Tuning an antibody against 2-hydroxychromene-2-carboxylate isomerase

How should a binder meet a surface crowded with lysines and arginines? Those side chains offer charge at their tips and hydrocarbon along their stems, and any polar group buried against them needs a partner to replace the water it loses. That was the problem posed by a largely helical site on 2-hydroxychromene-2-carboxylate isomerase from Actinomycetota. All structures and binding effects here were computed, and none was checked by experiment.

The target sequence was: MAATLYFDLGSPYVYLAVERLARFDLGDVRLRPVSLGALFKYTGRSSWGLGPDREGGMAEVERRAAEYGLPPVRWPEGWPGNYLRANRACVAAEEAGRLEPFVTTALRLAFVEGADLGGEEAYLEAARLVGLDPEAVRVRIEEQELKDRLREYTDAAHASGVVGVPTVQVGETLFWGDDRLEAAAAAANSSNKGEN

The starting antibody Fv was: VH: QVQLVQSGAEVKKPGSSVKVSCKVSGGTFNEFPFNWVRQAPGQGLEWMGRINANDGNTNYAQKFQGRVTITADESTSTAYMELSSLRSEDTAVYYCARRDDQYVLAIWGQGTMVTVSS VL: DIQMTQSPSSLSASVGDRVTITCQASQDVDFDLNWYQHKPGKAPNLLISDANKLRTGVPSRFSGSGSGTHFTFTISSLQPEDIATYYCQHDEDFLTVTFGQGTKLEIK

Backbone model:
Amino acid sequence: MAATLYFDLGSPYVYLAVERLARFDLGDVRLRPVSLGALFKYTGRSSWGLGPDREGGMAEVERRAAEYGLPPVRWPEGWPGNYLRANRACVAAEEAGRLEPFVTTALRLAFVEGADLGGEEAYLEAARLVGLDPEAVRVRIEEQELKDRLREYTDAAHASGVVGVPTVQVGETLFWGDDRLEAAAAAANSSNKGEN
Amino acid sequence: QVQLVQSGAEVKKPGSSVKVSCKVSGGTFNEFPFNWVRQAPGQGLEWMGRINANDGNTNYAQKFQGRVTITADESTSTAYMELSSLRSEDTAVYYCARRDDQYVLAIWGQGTMVTVSS
Amino acid sequence: DIQMTQSPSSLSASVGDRVTITCQASQDVDFDLNWYQHKPGKAPNLLISDANKLRTGVPSRFSGSGSGTHFTFTISSLQPEDIATYYCQHDEDFLTVTFGQGTKLEIK
Repeated sequence: MAATLYFDLGSPYVYLAVERLARFDLGDVRLRPVSLGALFKYTGRSSWGLGPDREGGMAEVERRAAEYGLPPVRWPEGWPGNYLRANRACVAAEEAGRLEPFVTTALRLAFVEGADLGGEEAYLEAARLVGLDPEAVRVRIEEQELKDRLREYTDAAHASGVVGVPTVQVGETLFWGDDRLEAAAAAANSSNKGEN
Repeated sequence: QVQLVQSGAEVKKPGSSVKVSCKVSGGTFNEFPFNWVRQAPGQGLEWMGRINANDGNTNYAQKFQGRVTITADESTSTAYMELSSLRSEDTAVYYCARRDDQYVLAIWGQGTMVTVSS
Repeated sequence: DIQMTQSPSSLSASVGDRVTITCQASQDVDFDLNWYQHKPGKAPNLLISDANKLRTGVPSRFSGSGSGTHFTFTISSLQPEDIATYYCQHDEDFLTVTFGQGTKLEIK
């Protein structure tokens, strides 16, 4: 059964999930960029990075990274910031057939090297590293069609029950969290014998 | 359906204070922050500040910092805005406002006219 | 601290005219921009949320468009009851509320 991973590049949990996708039998996972800021608005929530749980949340992300065998997390200056343009760059990368390498590269720049994806330098470098023209990306992400598409992706995800990222969808079932990948793989495999 | 009902019109002298009340009915009092907005004659809508009723946390617009105090009383389902050191330019209609279940600032009290005159 | 700048500050039009008001945000606010109608003696009335979502019960002659930093509010055919001041508005993370300076609409 095909799986979809909903993500926003500003989320450290998305980084944790993406680095672990290959460890699970999920097949080819479709990546779908969304705006976590919009999901927060739709559900009346806010980032723990802006509240009293910031230090505890950062420590938990660092603990999970170590548990997963990943490099020490290096937090971007000013995290959490505004990642709308970086997420629209994901849509531009999708149009060019480079979405997966762009997402992996951008998340490593952000959470391994501490680059600020709220600034164009970081997400345009991710574009260059994966063979996209940074100037074409810079122009494309300001076009109304691309802004509308990220909103459409976000609203469709929310209509399906997505309230946070990362979320893996298998059929009608949602698995919210980087720590739900094994459960998502089990769900995907429990119906495989009926597919052709 | 949530309704916000405000206290009645007031006439105040310069240098005094005013405290406007906003009572919530038909919904959960502490689920969403209460906002206070005013409009002076010939002026636009001006946000003054807000309170999170669940923990008492407040944010005030810089223009009103030091003169405005916003409080909430869960036992009476009532929010309050107090403005001190009144001047004639504080003559305005004062509104309380709250978010609806779609998290948009759509629920408004009827407004309270405060007139400051010597 | 996001600033909202409306244009024009006032406008006169005839019944039946198409009316357009713009709002410029100082930073990218995505689609998080609302439009209010405010008549003297009444509470502000939310017409449009999230740039272009028409609120229930609001006449279809009202519409909104745009995203990012540039937004447009339109009345397709002005009616006498549309005399009001119109405001764009943005929330920043449920912490602060910002209104544009307003556009006063009058009938010729």

Numbering runs sequentially along each chain. Antibody residues are marked heavy or light, and unmarked residues belong to the target. At the start, the light chain made most of the contacts, reaching K41, R85, R88, K147 and R151, while heavy Y103 lay against Y42, T43 and G44. A script chose the mutations, and each round was compared with the working design, the best one up to that point.

1. We began with light D30V+D50Y. Light D30, in CDR-L1, rested against L84, and light D50, in CDR-L2, made a backbone hydrogen bond to R151. The variant brought a large loss in predicted affinity and was set aside. It could not be placed reliably on the target, so any explanation is an inference, but removing two carboxylates beside so many positive charges was a plausible cost.

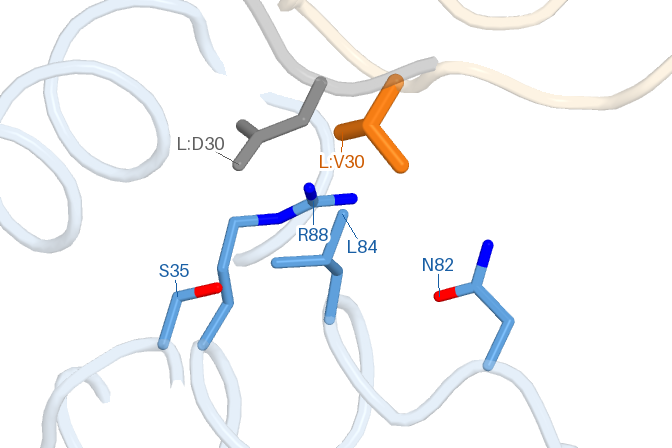
Light D30V is shown with target S35, N82, L84 and R88, the old side chain in gray, the new one in orange and the target residues in blue. Here and below, any dashes link polar atoms that lie close in one sampled model; the description keeps to bonds found in a majority of the models.

2. Light D50E+N52Q lengthened two CDR-L2 side chains by a methylene each. Both original residues hydrogen-bonded to R151, light D50 through the backbone. The pair was an affinity-reducing change in the model, and the starting design stayed. No dependable pose emerged. Keeping a functional group while changing its reach may have spoiled the fit around R151.

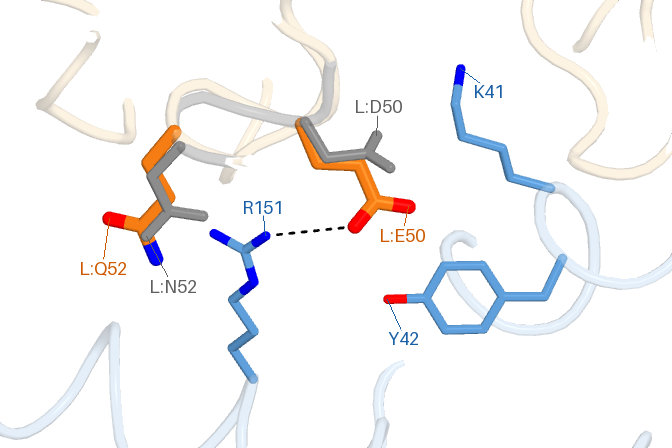
Light D50E+N52Q is shown with target K41, Y42 and R151.

3. Light N52L+F94D altered the same asparagine partner of R151, along with a CDR-L3 phenylalanine that lay against G44. With these mutations, predicted affinity fell, and neither was kept. The binding geometry was uncertain. Leucine cannot accept a side-chain hydrogen bond from arginine, and aspartate may have sat poorly among the backbone carbonyls near G44.

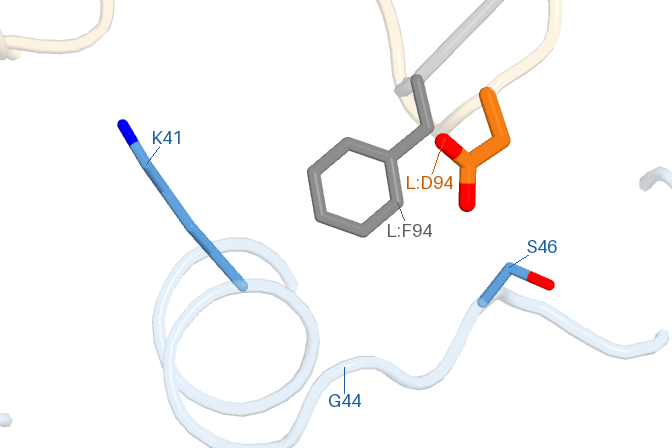
Light F94D is shown with target K41, G44 and S46.

4. Light D30E+F31H changed neighbors in CDR-L1, the aspartate on L84 and the ring resting on K147 and R151. Modeled binding deteriorated sharply against the working design, which remained in place. There was no trustworthy pose to inspect. Histidine is smaller and more polar than phenylalanine and may have covered those long side chains less well, though the glutamate could also have been responsible.

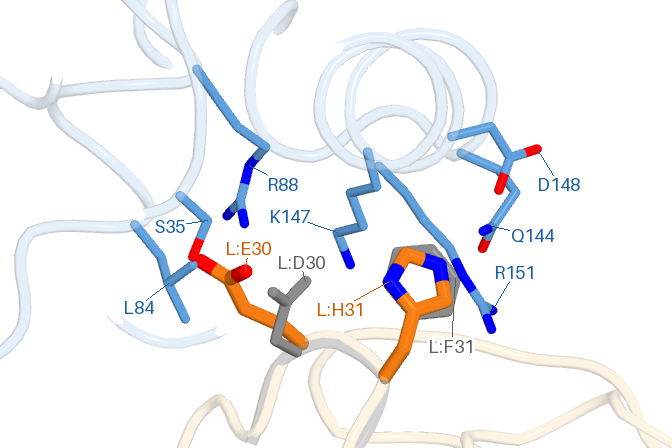
Light D30E+F31H, laid onto the earlier design's pose, is shown with target S35, L84, R88, Q144, K147, D148 and R151.

5. Light F31H+D32E paired that histidine with a longer acid at light 32, where aspartate had lain against K41 and formed a salt bridge to it. The result was a loss in predicted affinity, and the variant was dropped. Its placement was again unresolved. Histidine was common to this round and the last, which cast suspicion on it without isolating it.

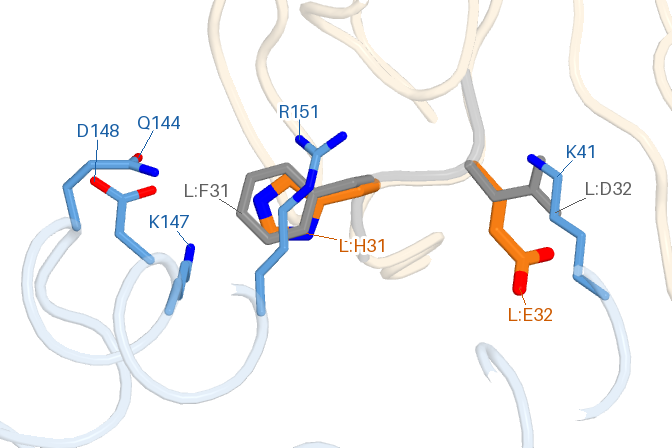
Light F31H+D32E, laid onto the earlier design's pose, is shown with target K41, Q144, K147, D148 and R151.

6. Next came light K53R+F94N. Light K53, in CDR-L2, sat near the like charge of R151, and light F94 lay on G44. In the modeled complex, this was an affinity-enhancing change, and it became the working design. Light R53 was still near R151 but now formed a salt bridge with D155. Light N94 hydrogen-bonded to the backbone of F40 and R45 and touched K41, while light D93 and L95 settled against L50 and S46, respectively. An amide can donate hydrogen bonds, which the aspartate of round 3 could not, and that may explain its fit here. Either mutation could have driven the gain.

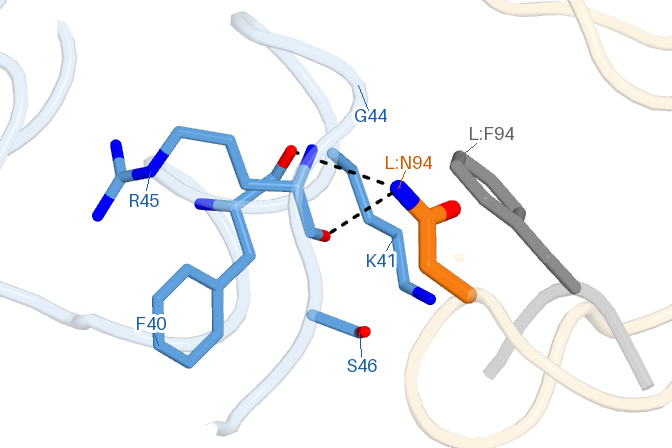
Light F94N is shown with target F40, K41, G44, R45 and S46.

7. Light D28T+F31R returned to CDR-L1. Light D28 had a salt bridge to R88 and a backbone hydrogen bond to N82, with E142 nearby, while light F31 still covered K147 and R151. Predicted affinity fell steeply, and the round 6 design stood. The model gave no reliable arrangement, but deleting an acid and putting arginine beside two positive residues probably worked against the site's charge.

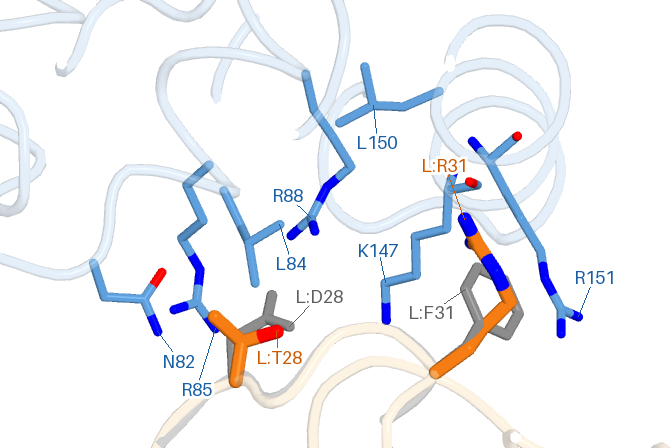
Light D28T+F31R, laid onto the earlier design's pose, is shown with target N82, L84, R85, R88, K147, L150 and R151.

8. Light F31Y+D50E added a hydroxyl to the ring on K147 and R151 and lengthened the acid whose backbone bonded to R151. Computed binding held about steady, so the working design was unchanged. Light Y31 stayed on R151 and hydrogen-bonded to Q144, D148 and the backbone of K147 and D148. Light E50 kept the backbone bond. Salt bridges appeared from light D30 to R88 and light D91 to K41, while light L95 left S46. The added polar contacts may have been offset by the cost of shedding water, or by the glutamate.

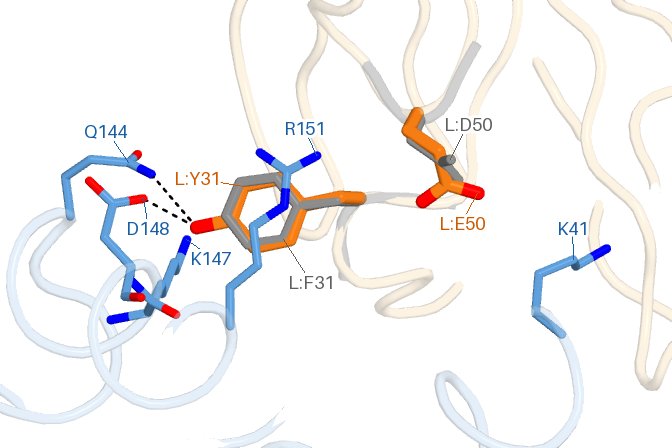
Light F31Y+D50E is shown with target K41, Q144, K147, D148 and R151.

9. Heavy N57F+light F31Y combined the same replacement of the ring on K147 and R151 with a mutation in CDR-H2, where asparagine only grazed P52. The variant gave a gain in predicted affinity, and both mutations were carried forward. Heavy F57 packed against P52, as aromatic rings often do with proline. Light Y31 again lay on R151 and bonded to Q144 and D148, and light D30 bridged to R88. The contrast with round 8 could reflect the new packing, the retention of light D50, or both.

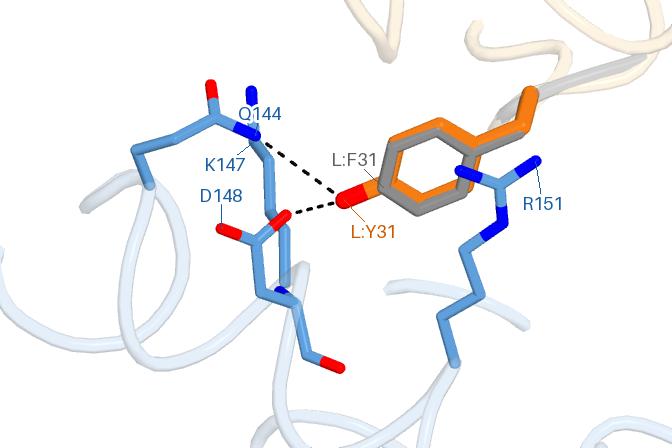
Light F31Y is shown with target Q144, K147, D148 and R151.

10. Heavy Y103P+light V29I changed the CDR-H3 tyrosine lying across Y42, T43 and G44, and a CDR-L1 valine that just brushed L84. The model rated this a strongly affinity-reducing change, and it was discarded. No convincing pose was found. Proline removes a broad ring and constrains the backbone, making it the likelier cause, although the larger isoleucine might have disturbed its own loop.

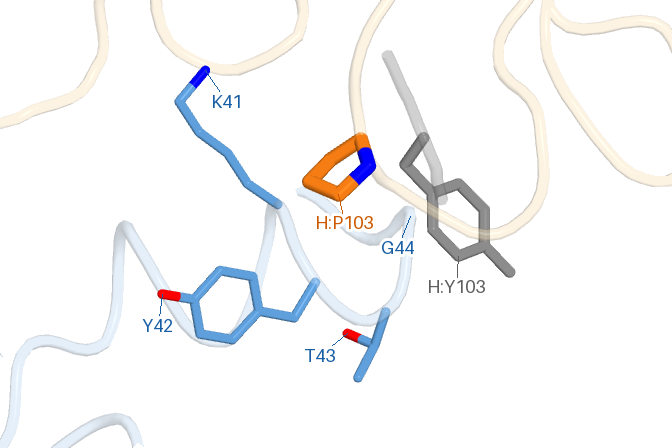
Heavy Y103P is shown with target K41, Y42, T43 and G44.

11. Light Y31H+N34H+D93Y replaced the tyrosine engaging Q144, D148 and R151, an asparagine at the fringe of K41, and the aspartate against L50. Predicted affinity dropped a long way, leaving the round 9 design in place. The complex was too uncertain to read. Histidine at light 31 had once more accompanied a loss, perhaps because it lacked the larger rings' coverage, but added bulk at the other positions could also have mattered.

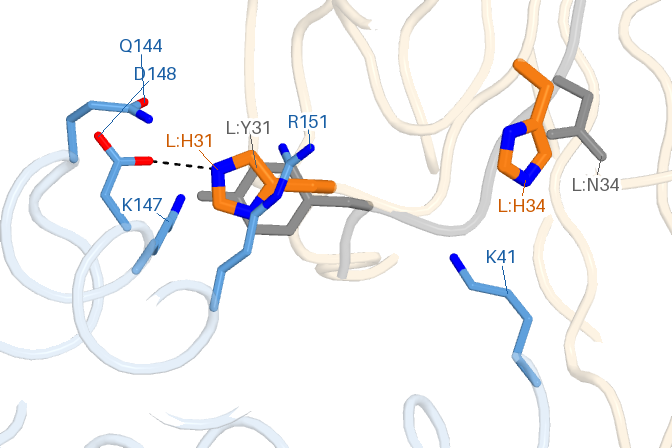
Light Y31H+N34H is shown with target K41, Q144, K147, D148 and R151.

12. Heavy F57I+light L95N changed the ring on P52 and the CDR-L3 leucine against S46 and L50. Modeled binding weakened, and neither mutation was retained. Neither new residue held a consistent target contact. Light D93 also left L50, and light N94 lost its bond to the R45 backbone, although heavy Y103 gained one to the T43 backbone. The nonpolar contacts may have been supporting their polar neighbors.

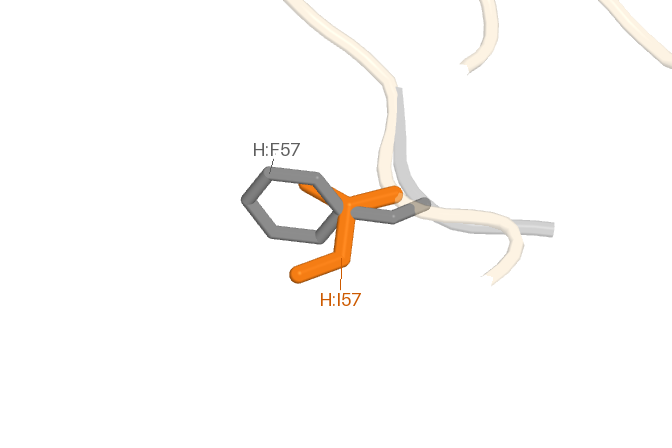
Heavy F57I is shown with the old binder laid onto the new pose and no target residue close enough to draw.

13. Heavy N30S+light N52D+D93N involved a CDR-H1 residue with no lasting target contact, the asparagine bonded to R151, and the aspartate on L50. The variant showed a gain in predicted affinity and became the working design. Light D52 formed a salt bridge with R151, light N93 stayed on L50, and light D91 bridged to K41. Heavy S30 remained uninvolved. Unlike the earlier glutamine and leucine, aspartate at light 52 kept asparagine's reach while adding a complementary charge. A neutral amide may also have suited L50 better, though the contributions were not separated.

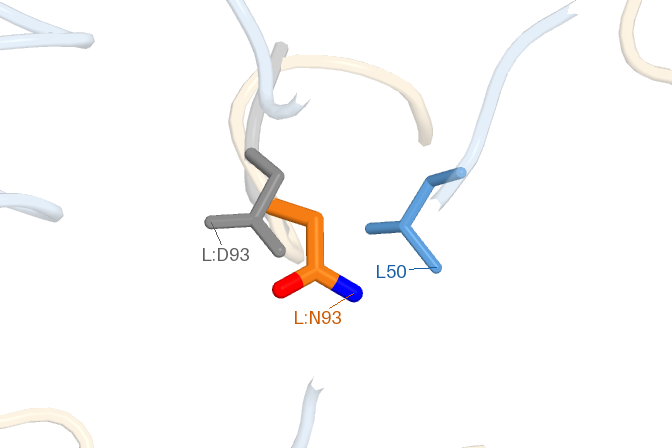
Light D93N is shown with target L50.

14. Heavy F57M+light R53H+N94H changed the ring on G51 and P52, the arginine bridging to D155, and the amide bonded to the F40 and R45 backbone. The model called this a strongly affinity-reducing change, and it was not adopted. Heavy M57 hardly reached P52, and light H53 lost D155 and only skimmed R151. Light H94 bonded instead to the G37 backbone and pressed on G37, F40 and K41, while light D30 lost its bridge to R88. The new contacts apparently could not repay those surrendered.

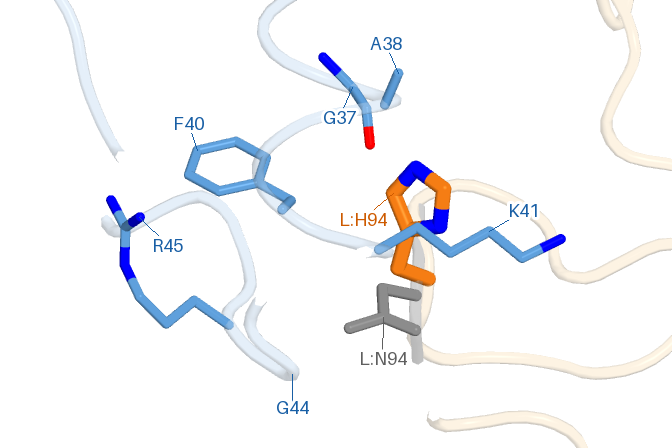
Light N94H is shown with target G37, A38, F40, K41, G44 and R45.

The best design overall came from round 13 and carried heavy N30S+N57F and light F31Y+N52D+K53R+D93N+F94N. Its predicted binding was far better than that of the start, with moderate confidence in the modeled interface.

Its sequence was: VH: QVQLVQSGAEVKKPGSSVKVSCKVSGGTFSEFPFNWVRQAPGQGLEWMGRINANDGFTNYAQKFQGRVTITADESTSTAYMELSSLRSEDTAVYYCARRDDQYVLAIWGQGTMVTVSS VL: DIQMTQSPSSLSASVGDRVTITCQASQDVDYDLNWYQHKPGKAPNLLISDADRLRTGVPSRFSGSGSGTHFTFTISSLQPEDIATYYCQHDENNLTVTFGQGTKLEIK

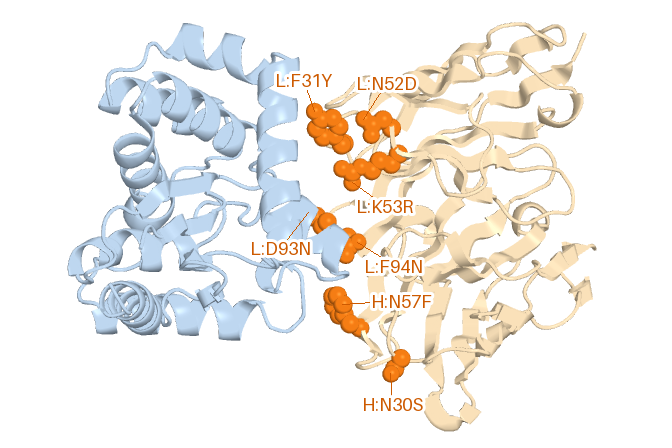
The whole final complex is shown with the target in pale blue, the binder in pale orange and the side chains that differ from the start as orange spheres.

So what did this target want? Since mutations always came in groups, the preferences are inferred. The predictions favored short acids facing its positive charges: light D28 and D30 at the R85 and R88 patch, light D32, D50 and D91 at K41, and light D52 at R151. They favored arginine at light 53, where it could reach D155, and a small neutral amide at light 94 for the exposed backbone of F40 and R45. Aromatic rings suited light 31 against K147 and R151, with tyrosine also reaching Q144 and D148, as well as heavy 57 on P52 and heavy 103 across Y42 to G44. Light N93 and L95 supplied uncharged contact with L50. The predictions argued against removing or lengthening the acids that faced positive charges, putting histidine or arginine at light 31, placing an acid or histidine at light 94, and giving up the rings and leucine that lay against the target's loops.